The target is a polymerase beta nucleotidyltransferase domain-containing protein from Bacillota.

Target sequence: MVLDISDIYAEIKNIAAKYENIQKVMLFGSRARGDNREKSDIDIAVFPKECPFEQEAAFWLEIEDIDTLLKFDIAVINEDTERELIENIERDGVLLYGQDQKKV

Starting minibinder sequence: ENFVERIVRVLRRMQIRNPDYADILERLINSVLSMARAGESERSILETAFMVFEEIQRLKRARKRQ

Predicted structure:
């Protein structure tokens, strides 16, 4: 019943897939860079299709229910998101979940 | 478990995980309970909780930058 990190990532994917407004979820921070400690936060960025909050809020509640002692840092990406955070995700981010948009 | 009980449970879990934000989270829990007693809709309560959650995340990121 104790989840390791890969099980937690799989659960994040399963939860995200329930919500049409969630386009993708990216891991960022130390775990994405690979310089994390064992107890480091799980930093994830959520990319919504549109502005409505309801699905992102439901996602948040389900993420916080994952059976772990690790802390989650959940950033919902929008036009007000800090430029520096966007740059960090672009530089270091690891895709955890993505809807198929275009297959080019 | 009803909607309000679920939100309060999640917020309590966040308090335990994030002691630096325990005061903000306690005030939010009290607001959620007060809104529920006043007959506020589930949507209104969720919106309030999510707005404060987003603010906490912004504060956490700002502190990491300094």
């Amino acid at each position: 019943m104790v989840l390791d990190i890969s099980d937690i990532y799989a659960e994040i994917k399963n939860i995200a897939a329930k919500y049409e407004n969630i386009q993708k979820v990216m891991l960022f921070g130390s775990r994405a860079r690979g310089d994390n400690r064992e107890k480091s936060d799980i930093d994830i960025a959520v990319f919504p299709k549109e502005c409505p909050f309801e699905q992102e809020a439901a996602f948040w509640l389900e993420i916080e229910d994952i059976d772990t002692l690790l802390k989650f840092d959940i950033a919902v990406i929008n036009e007000d998101t800090e430029r520096e955070l966007i740059e960090n995700i672009e530089r270091d981010g690891v895709l955890l979940y993505g809807q198929d948009q275009k297959k080019v | 478990e009803n909607f309000v009980e679920r939100i309060v449970r999640v917020l309590r879990r966040m308090q335990i995980r994030n002691p630096d934000y325990a005061d903000i989270l306690e005030r939010l829990i009290n607001s959620v309970l007060s809104m529920a007693r006043a007959g506020e809709s589930e949507r209104s309560i969720l919106e309030t909780a999510f707005m404060v959650f987003e603010e906490i995340q912004r504060l956490k990121r700002a502190r990491k930058r300094q």

All structures and outcomes here are computed predictions, and none is measured.

Round 1 tries R17N. In the binder's first helix, R17 forms a salt bridge with target E64 and hydrogen bonds to the target backbone at E64, I66 and T68. Would you expect the substitution to improve or spoil binding?

Result: It seems to do neither in the prediction, so the starting design remains the incumbent. N17 gives up those bonds but lies against target K71 and makes a backbone hydrogen bond to it, which may compensate.

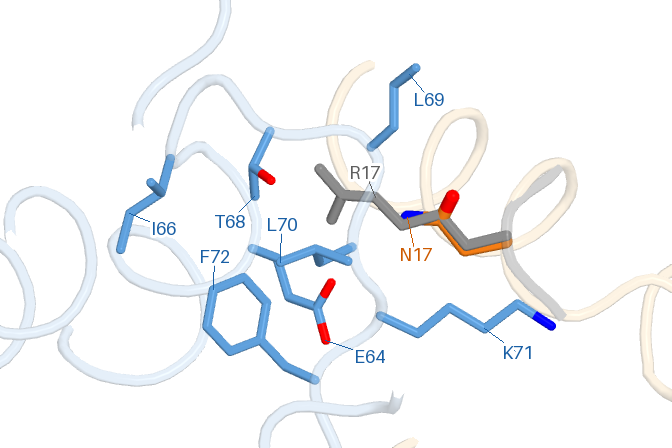
R17N near target E64, I66, T68 and K71, with the old side chain gray, the new one orange and target residues blue. These views use one predicted model apiece and draw its polar contacts as dashes; only those that persist from model to model count as bonds in the text.

Round 2 tries F53I. Binder F53, in the third helix, rests against target W60 and I74. Is the variant better, worse or tied with the incumbent?

Result: Worse, as modelled. I53 keeps target W60 but loses I74, and neighboring binder residues also shed contacts. The shorter, branched side chain probably cannot fill the space that the ring occupies.

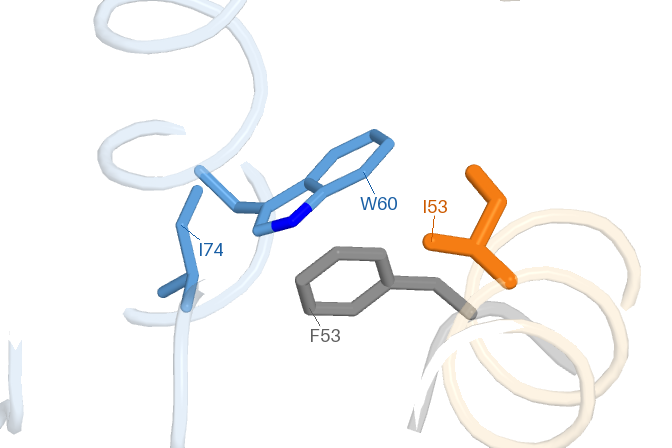
F53I beside target W60 and I74.

Round 3 tries Q57K/R65N in the third helix. Binder Q57 touches target D73 and hydrogen bonds to the I74 backbone, while binder R65 only grazes target E84. Does the pair hurt predicted binding?

Result: Yes, it does. K57 lies against target W60 without the backbone bond, and N65 finds no lasting partner. Losing that bond is a plausible cause, but the effects of the two substitutions cannot be separated.

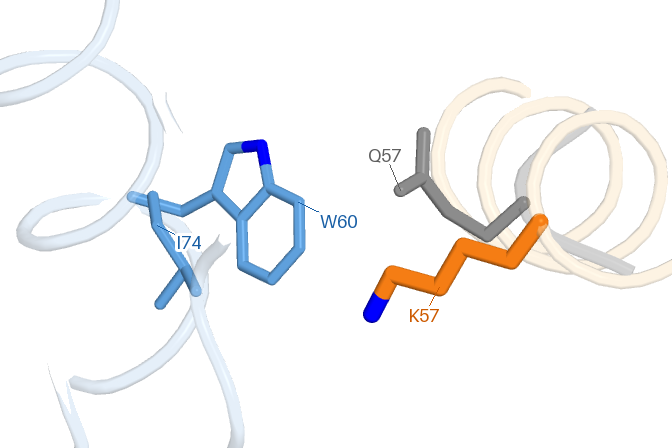
Q57K near target W60 and I74, with the old binder overlaid on the new pose.

Round 4 tries F50Y. Binder F50, in the third helix, contacts target F53, E56, A57, W60 and V76. With tyrosine there, would the complex be more or less stable?

Result: More stable, by prediction, and F50Y is carried forward. Y50 keeps target F53, E56 and A57, though not W60 or V76 in this model, and binder V10 gains target D65. The added hydroxyl shows no hydrogen bond to the target, so the contacts do not readily explain the gain.

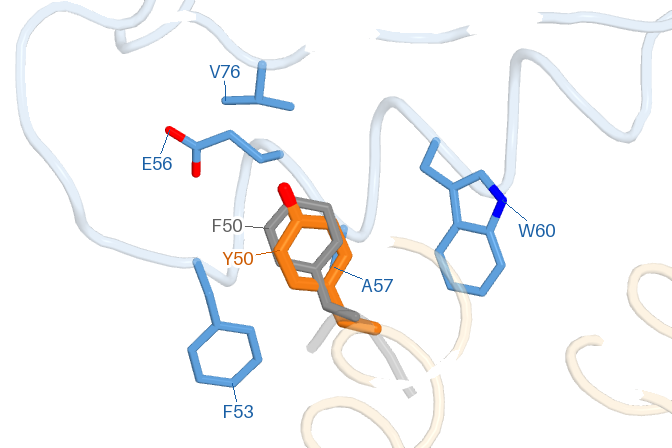
F50Y among target F53, E56, A57, W60 and V76.

Round 5 tries Q57S. In the incumbent, binder Q57 hydrogen bonds to the backbone of target I74. Is it true or false that serine would favor binding?

Result: True in the prediction, and Q57S joins the incumbent. S57 keeps the bond and touches target W60, while binder L11, M14 and A49 lose contact with that ring. Binder R61 gains a salt bridge with target E82. A shorter side chain making the same bond may let the helix settle more comfortably.

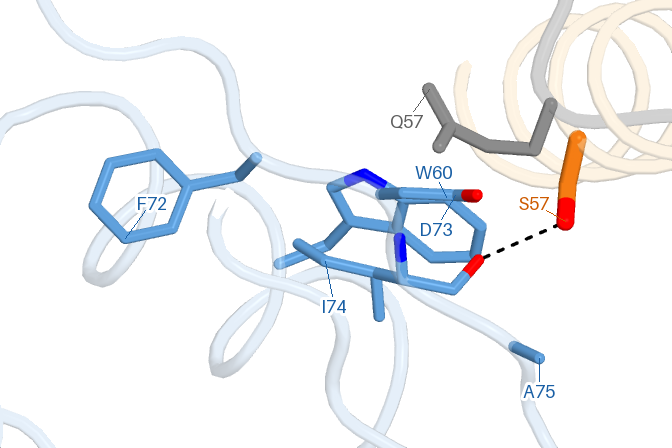
Q57S with target W60 and the strand from F72 to A75.

Round 6 tries S57L, replacing the binder serine that touches target W60 and bonds to the I74 backbone. Is binding preserved, improved or reduced?

Result: Predicted binding is reduced, and serine stays. L57 touches target I74, but its hydrocarbon side chain cannot form a hydrogen bond. Binder R61 also loses target E82 and L85. This position seems to need a polar group matched to the target's backbone.

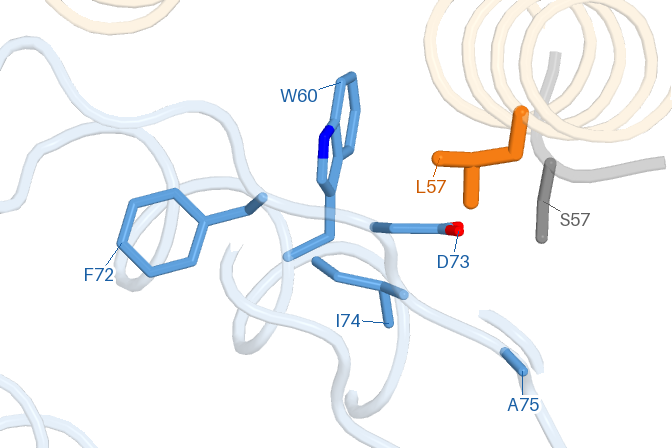
S57L with target W60, D73 and I74.

Round 7 tries E47I. Binder E47, in the third helix, leans on target F53. Can you tell whether this substitution tends to improve or spoil binding?

Result: It tends to spoil predicted binding. I47 contacts target E54 instead, and binder Y50 also loses target F53. Poorer packing around that target ring may be the cost, even though isoleucine is the more hydrophobic residue.

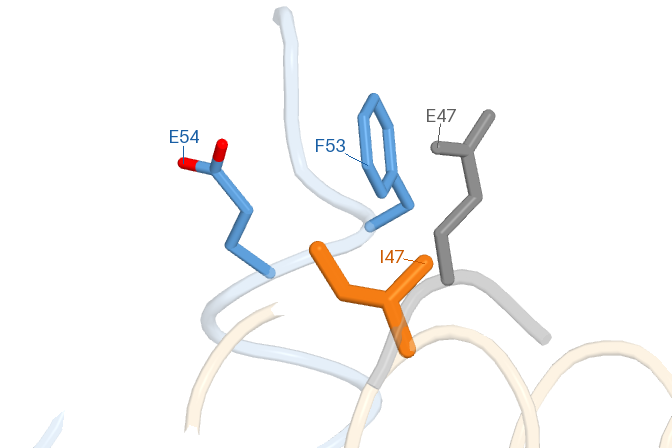
E47I beside target F53 and E54.

Round 8 tries V10T. Binder V10, in the first helix, sits against target L61, E64 and D65. Which tag fits the variant: better, worse or tie?

Result: A computed tie, so valine stays. Threonine has much the same shape, keeps those contacts and adds a hydrogen bond to target D65. The loss of a salt bridge between binder R13 and target D67 may offset the addition.

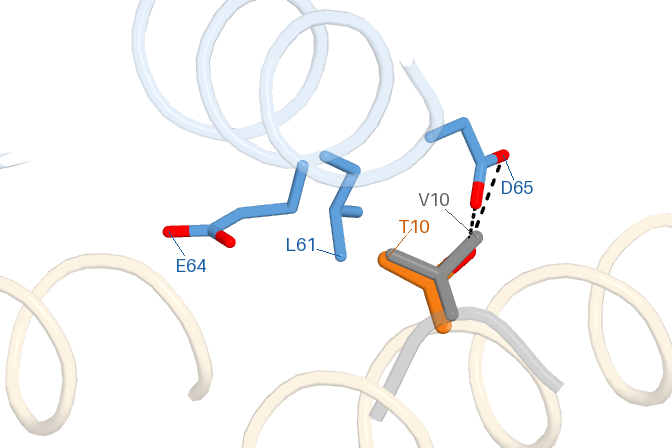
V10T against target L61, E64 and D65.

Round 9 tries R6L. Binder R6, in the first helix, only brushes target E62 and D65. Does leucine hurt binding?

Result: No, predicted binding is essentially unchanged, and the incumbent stands. L6 makes only glancing contact with target D65. The arginine is probably too loosely engaged with these acidic residues for its charge to matter much.

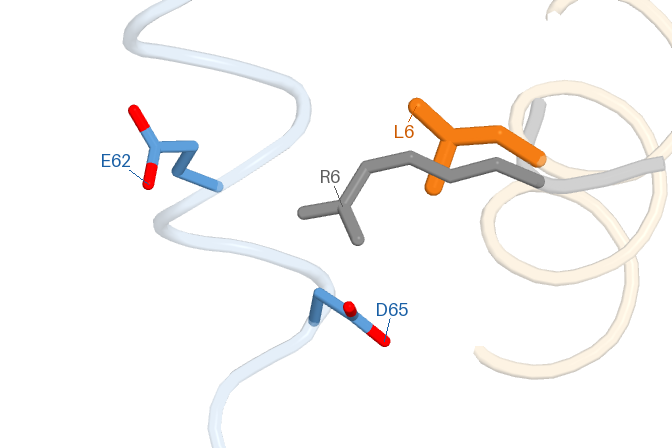
R6L near target E62 and D65.

Round 10 tries V10N, replacing the binder valine that meets target L61, E64 and D65. Would the complex become more or less stable?

Result: About equally stable in the model, so the substitution is left behind. N10 retains only target L61, while binder L46 and E47 rearrange their contacts. Together with the threonine variant, this suggests that position 10 tolerates small polar side chains.

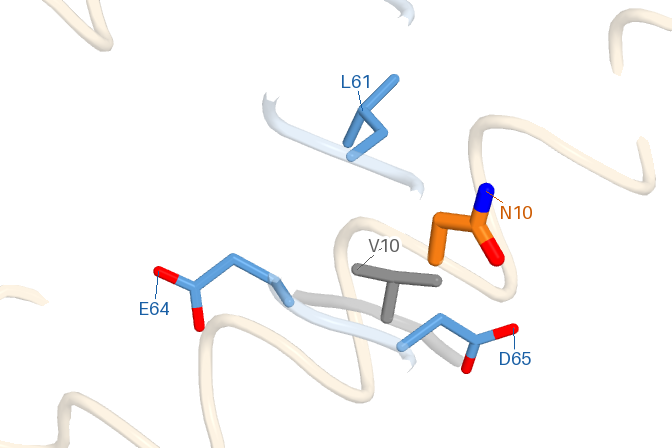
V10N with target L61, E64 and D65.

Round 11 tries Y50I. In the incumbent's model, binder Y50 touches target F53, E56, A57, W60 and V76. True or false: would isoleucine favor binding?

Result: False; it is predicted to disfavor binding strongly. I50 holds only target E56 and A57, losing the aromatic partners and V76. The lost packing may contribute, as may an awkward fit for a side chain that branches so close to the helix backbone.

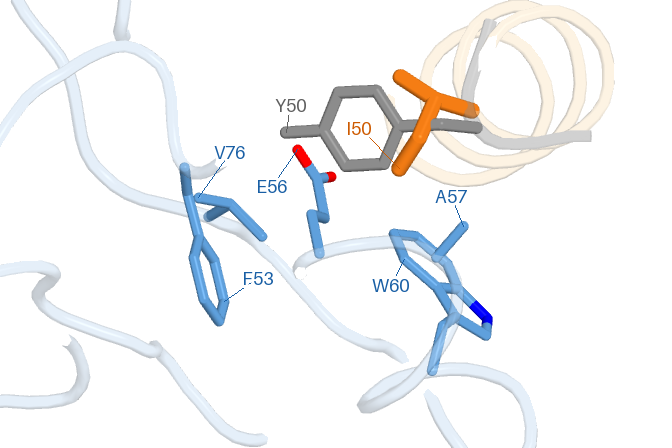
Y50I among target F53, E56, A57, W60 and V76.

Round 12 tries Y50G, removing the binder side chain that spans target F53, E56, A57, W60 and V76. Does this leave binding preserved, improved or reduced?

Result: Preserved, according to the prediction, and the incumbent keeps tyrosine. G50 hardly reaches the target, while binder R13 switches backbone partners and binder L46 gains target E54. The contacts do not explain the tie. It does suggest that isoleucine's penalty comes from its own shape more than from the missing ring.

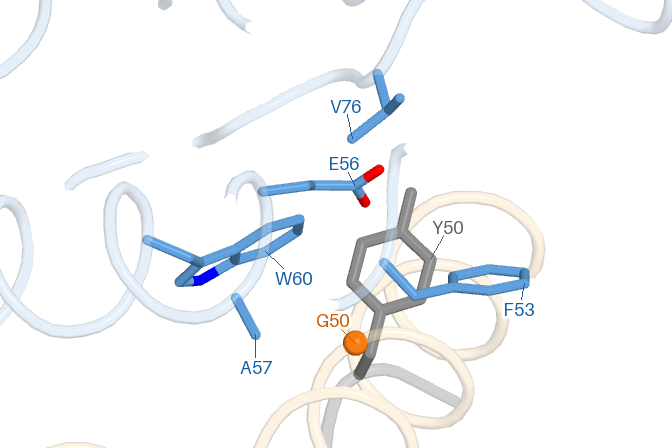
Y50G with target F53, E56, A57, W60 and V76.

Round 13 tries M14H. Binder M14, in the first helix, lies against target E64. Do you expect histidine to improve or spoil binding?

Result: It spoils predicted binding by a wide margin. H14 keeps target E64 and even hydrogen bonds to it, but contacts shift along the helix, with binder V10 and R13 losing contacts with target D65. A rigid polar ring may fit poorly where flexible methionine can adapt.

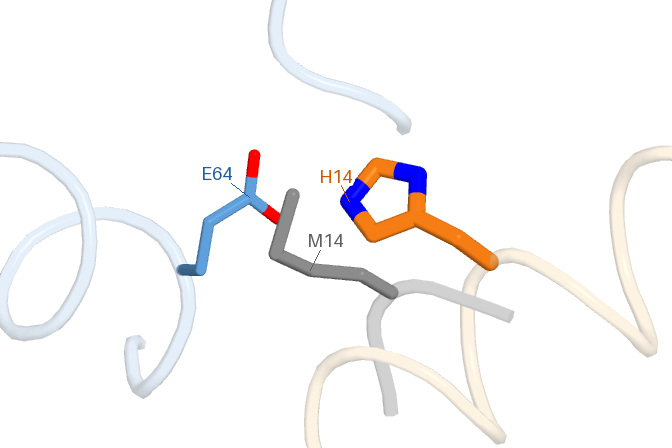
M14H beside target E64.

Round 14 tries N18T. Binder N18, in the loop after the first helix, skims target K71. Would you call the variant better, worse or a tie?

Result: Worse, as computed. T18 sits more firmly on target K71, but binder Y50 and S57 lose target W60, and binder F53 loses target L61. The local gain may come at the expense of the third helix's fit.

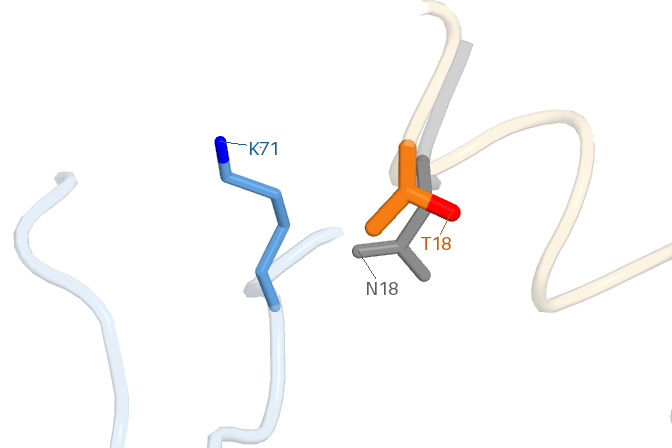
N18T beside target K71.

Round 15 tries E54L. Binder E54, in the third helix, has only faint contact with target W60 and V76. Is the substitution harmful to binding?

Result: No, it is predicted to help, and E54L is carried forward. L54 settles against target V76, and binder L11 and M14 regain target W60, although binder S57 loses it. Leucine probably suits this hydrophobic patch better than a carboxylate, which is costly to shield from water.

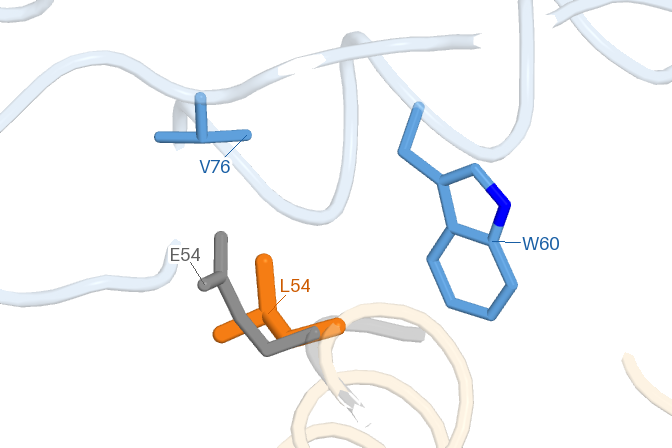
E54L near target W60 and V76.

Round 16 tries V10I/A49V. Binder V10 contacts target L61, E64 and D65, and binder A49, in the third helix, touches target W60. With both substitutions, would the complex be more or less stable?

Result: More stable in the prediction, and both enter the incumbent. I10 keeps the same partners, while V49 just grazes target L61. Binder F53 trades target I74 for L61, and binder L54 gains target W60 as binder L11 and M14 lose it. Slightly larger hydrophobic side chains may improve the fit, but neither can be credited alone.

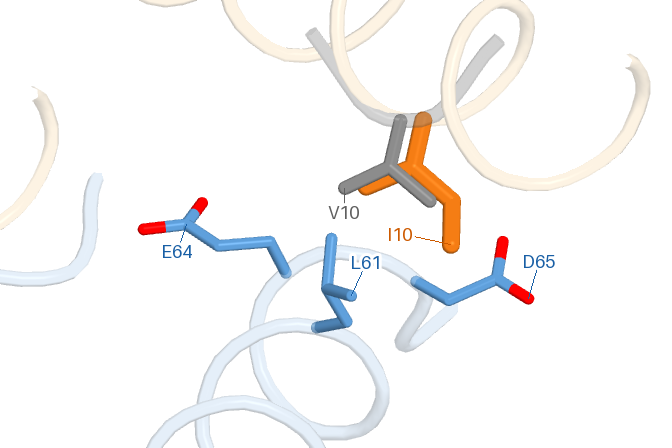
V10I against target L61, E64 and D65.

Round 17 tries I10Y. Binder I10 rests on target L61, E64 and D65. Is it true or false that tyrosine would favor binding relative to the incumbent?

Result: False; predicted binding is far worse. Y10 keeps target L61 and D65 but loses E64, and binder N18 loses target K71. Asparagine at position 10 also gives up target E64 yet ties, so the ring's bulk is the likelier problem.

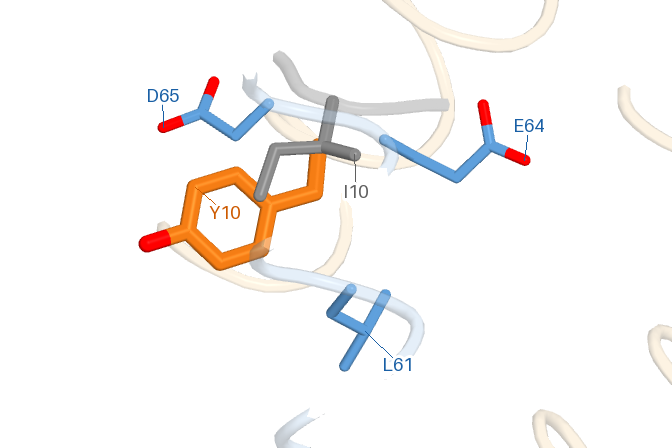
I10Y with target L61, E64 and D65.

The best design overall comes from round 16. It carries V10I/A49V/F50Y/E54L/Q57S, ranks far above the start and has a confidently predicted interface.

Final sequence: ENFVERIVRILRRMQIRNPDYADILERLINSVLSMARAGESERSILETVYMVFLEISRLKRARKRQ

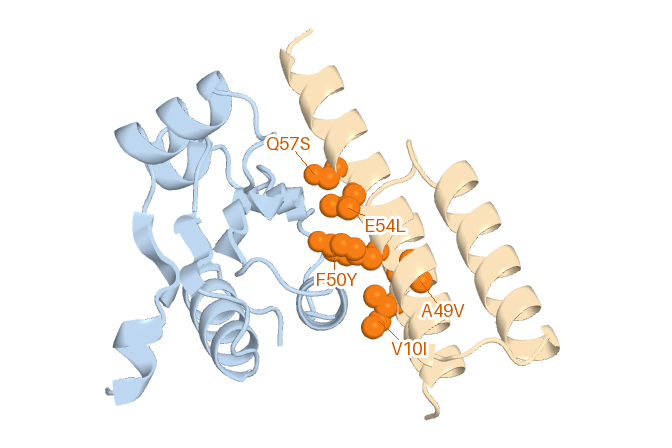
The final complex, with the target pale blue, the binder pale orange and side chains that differ from the start as orange spheres.

Against this target, the predictions favor a third helix that covers the hydrophobic surface formed by target F53, A57, W60, L61 and V76. On the binder, that means phenylalanine over isoleucine at 53, leucine over glutamate at 54, and tyrosine over phenylalanine at 50, although glycine ties with tyrosine there. Position 57 does best with serine, small and able to hydrogen bond to the target I74 backbone.

In the first helix, the predictions favor a modest side chain at 10, with isoleucine doing best in the company of V49, and flexible methionine at 14. Around this center, binder R9, R13, R17, R43, R61, K64 and R65 pair with the target's acidic residues, though the R17N tie suggests that not every salt bridge is essential.

The predictions argue most strongly against tyrosine at binder position 10, histidine at 14 and isoleucine at 50. They also disfavor threonine at 18, isoleucine at 47, and a side chain at 57 that gives up the backbone hydrogen bond.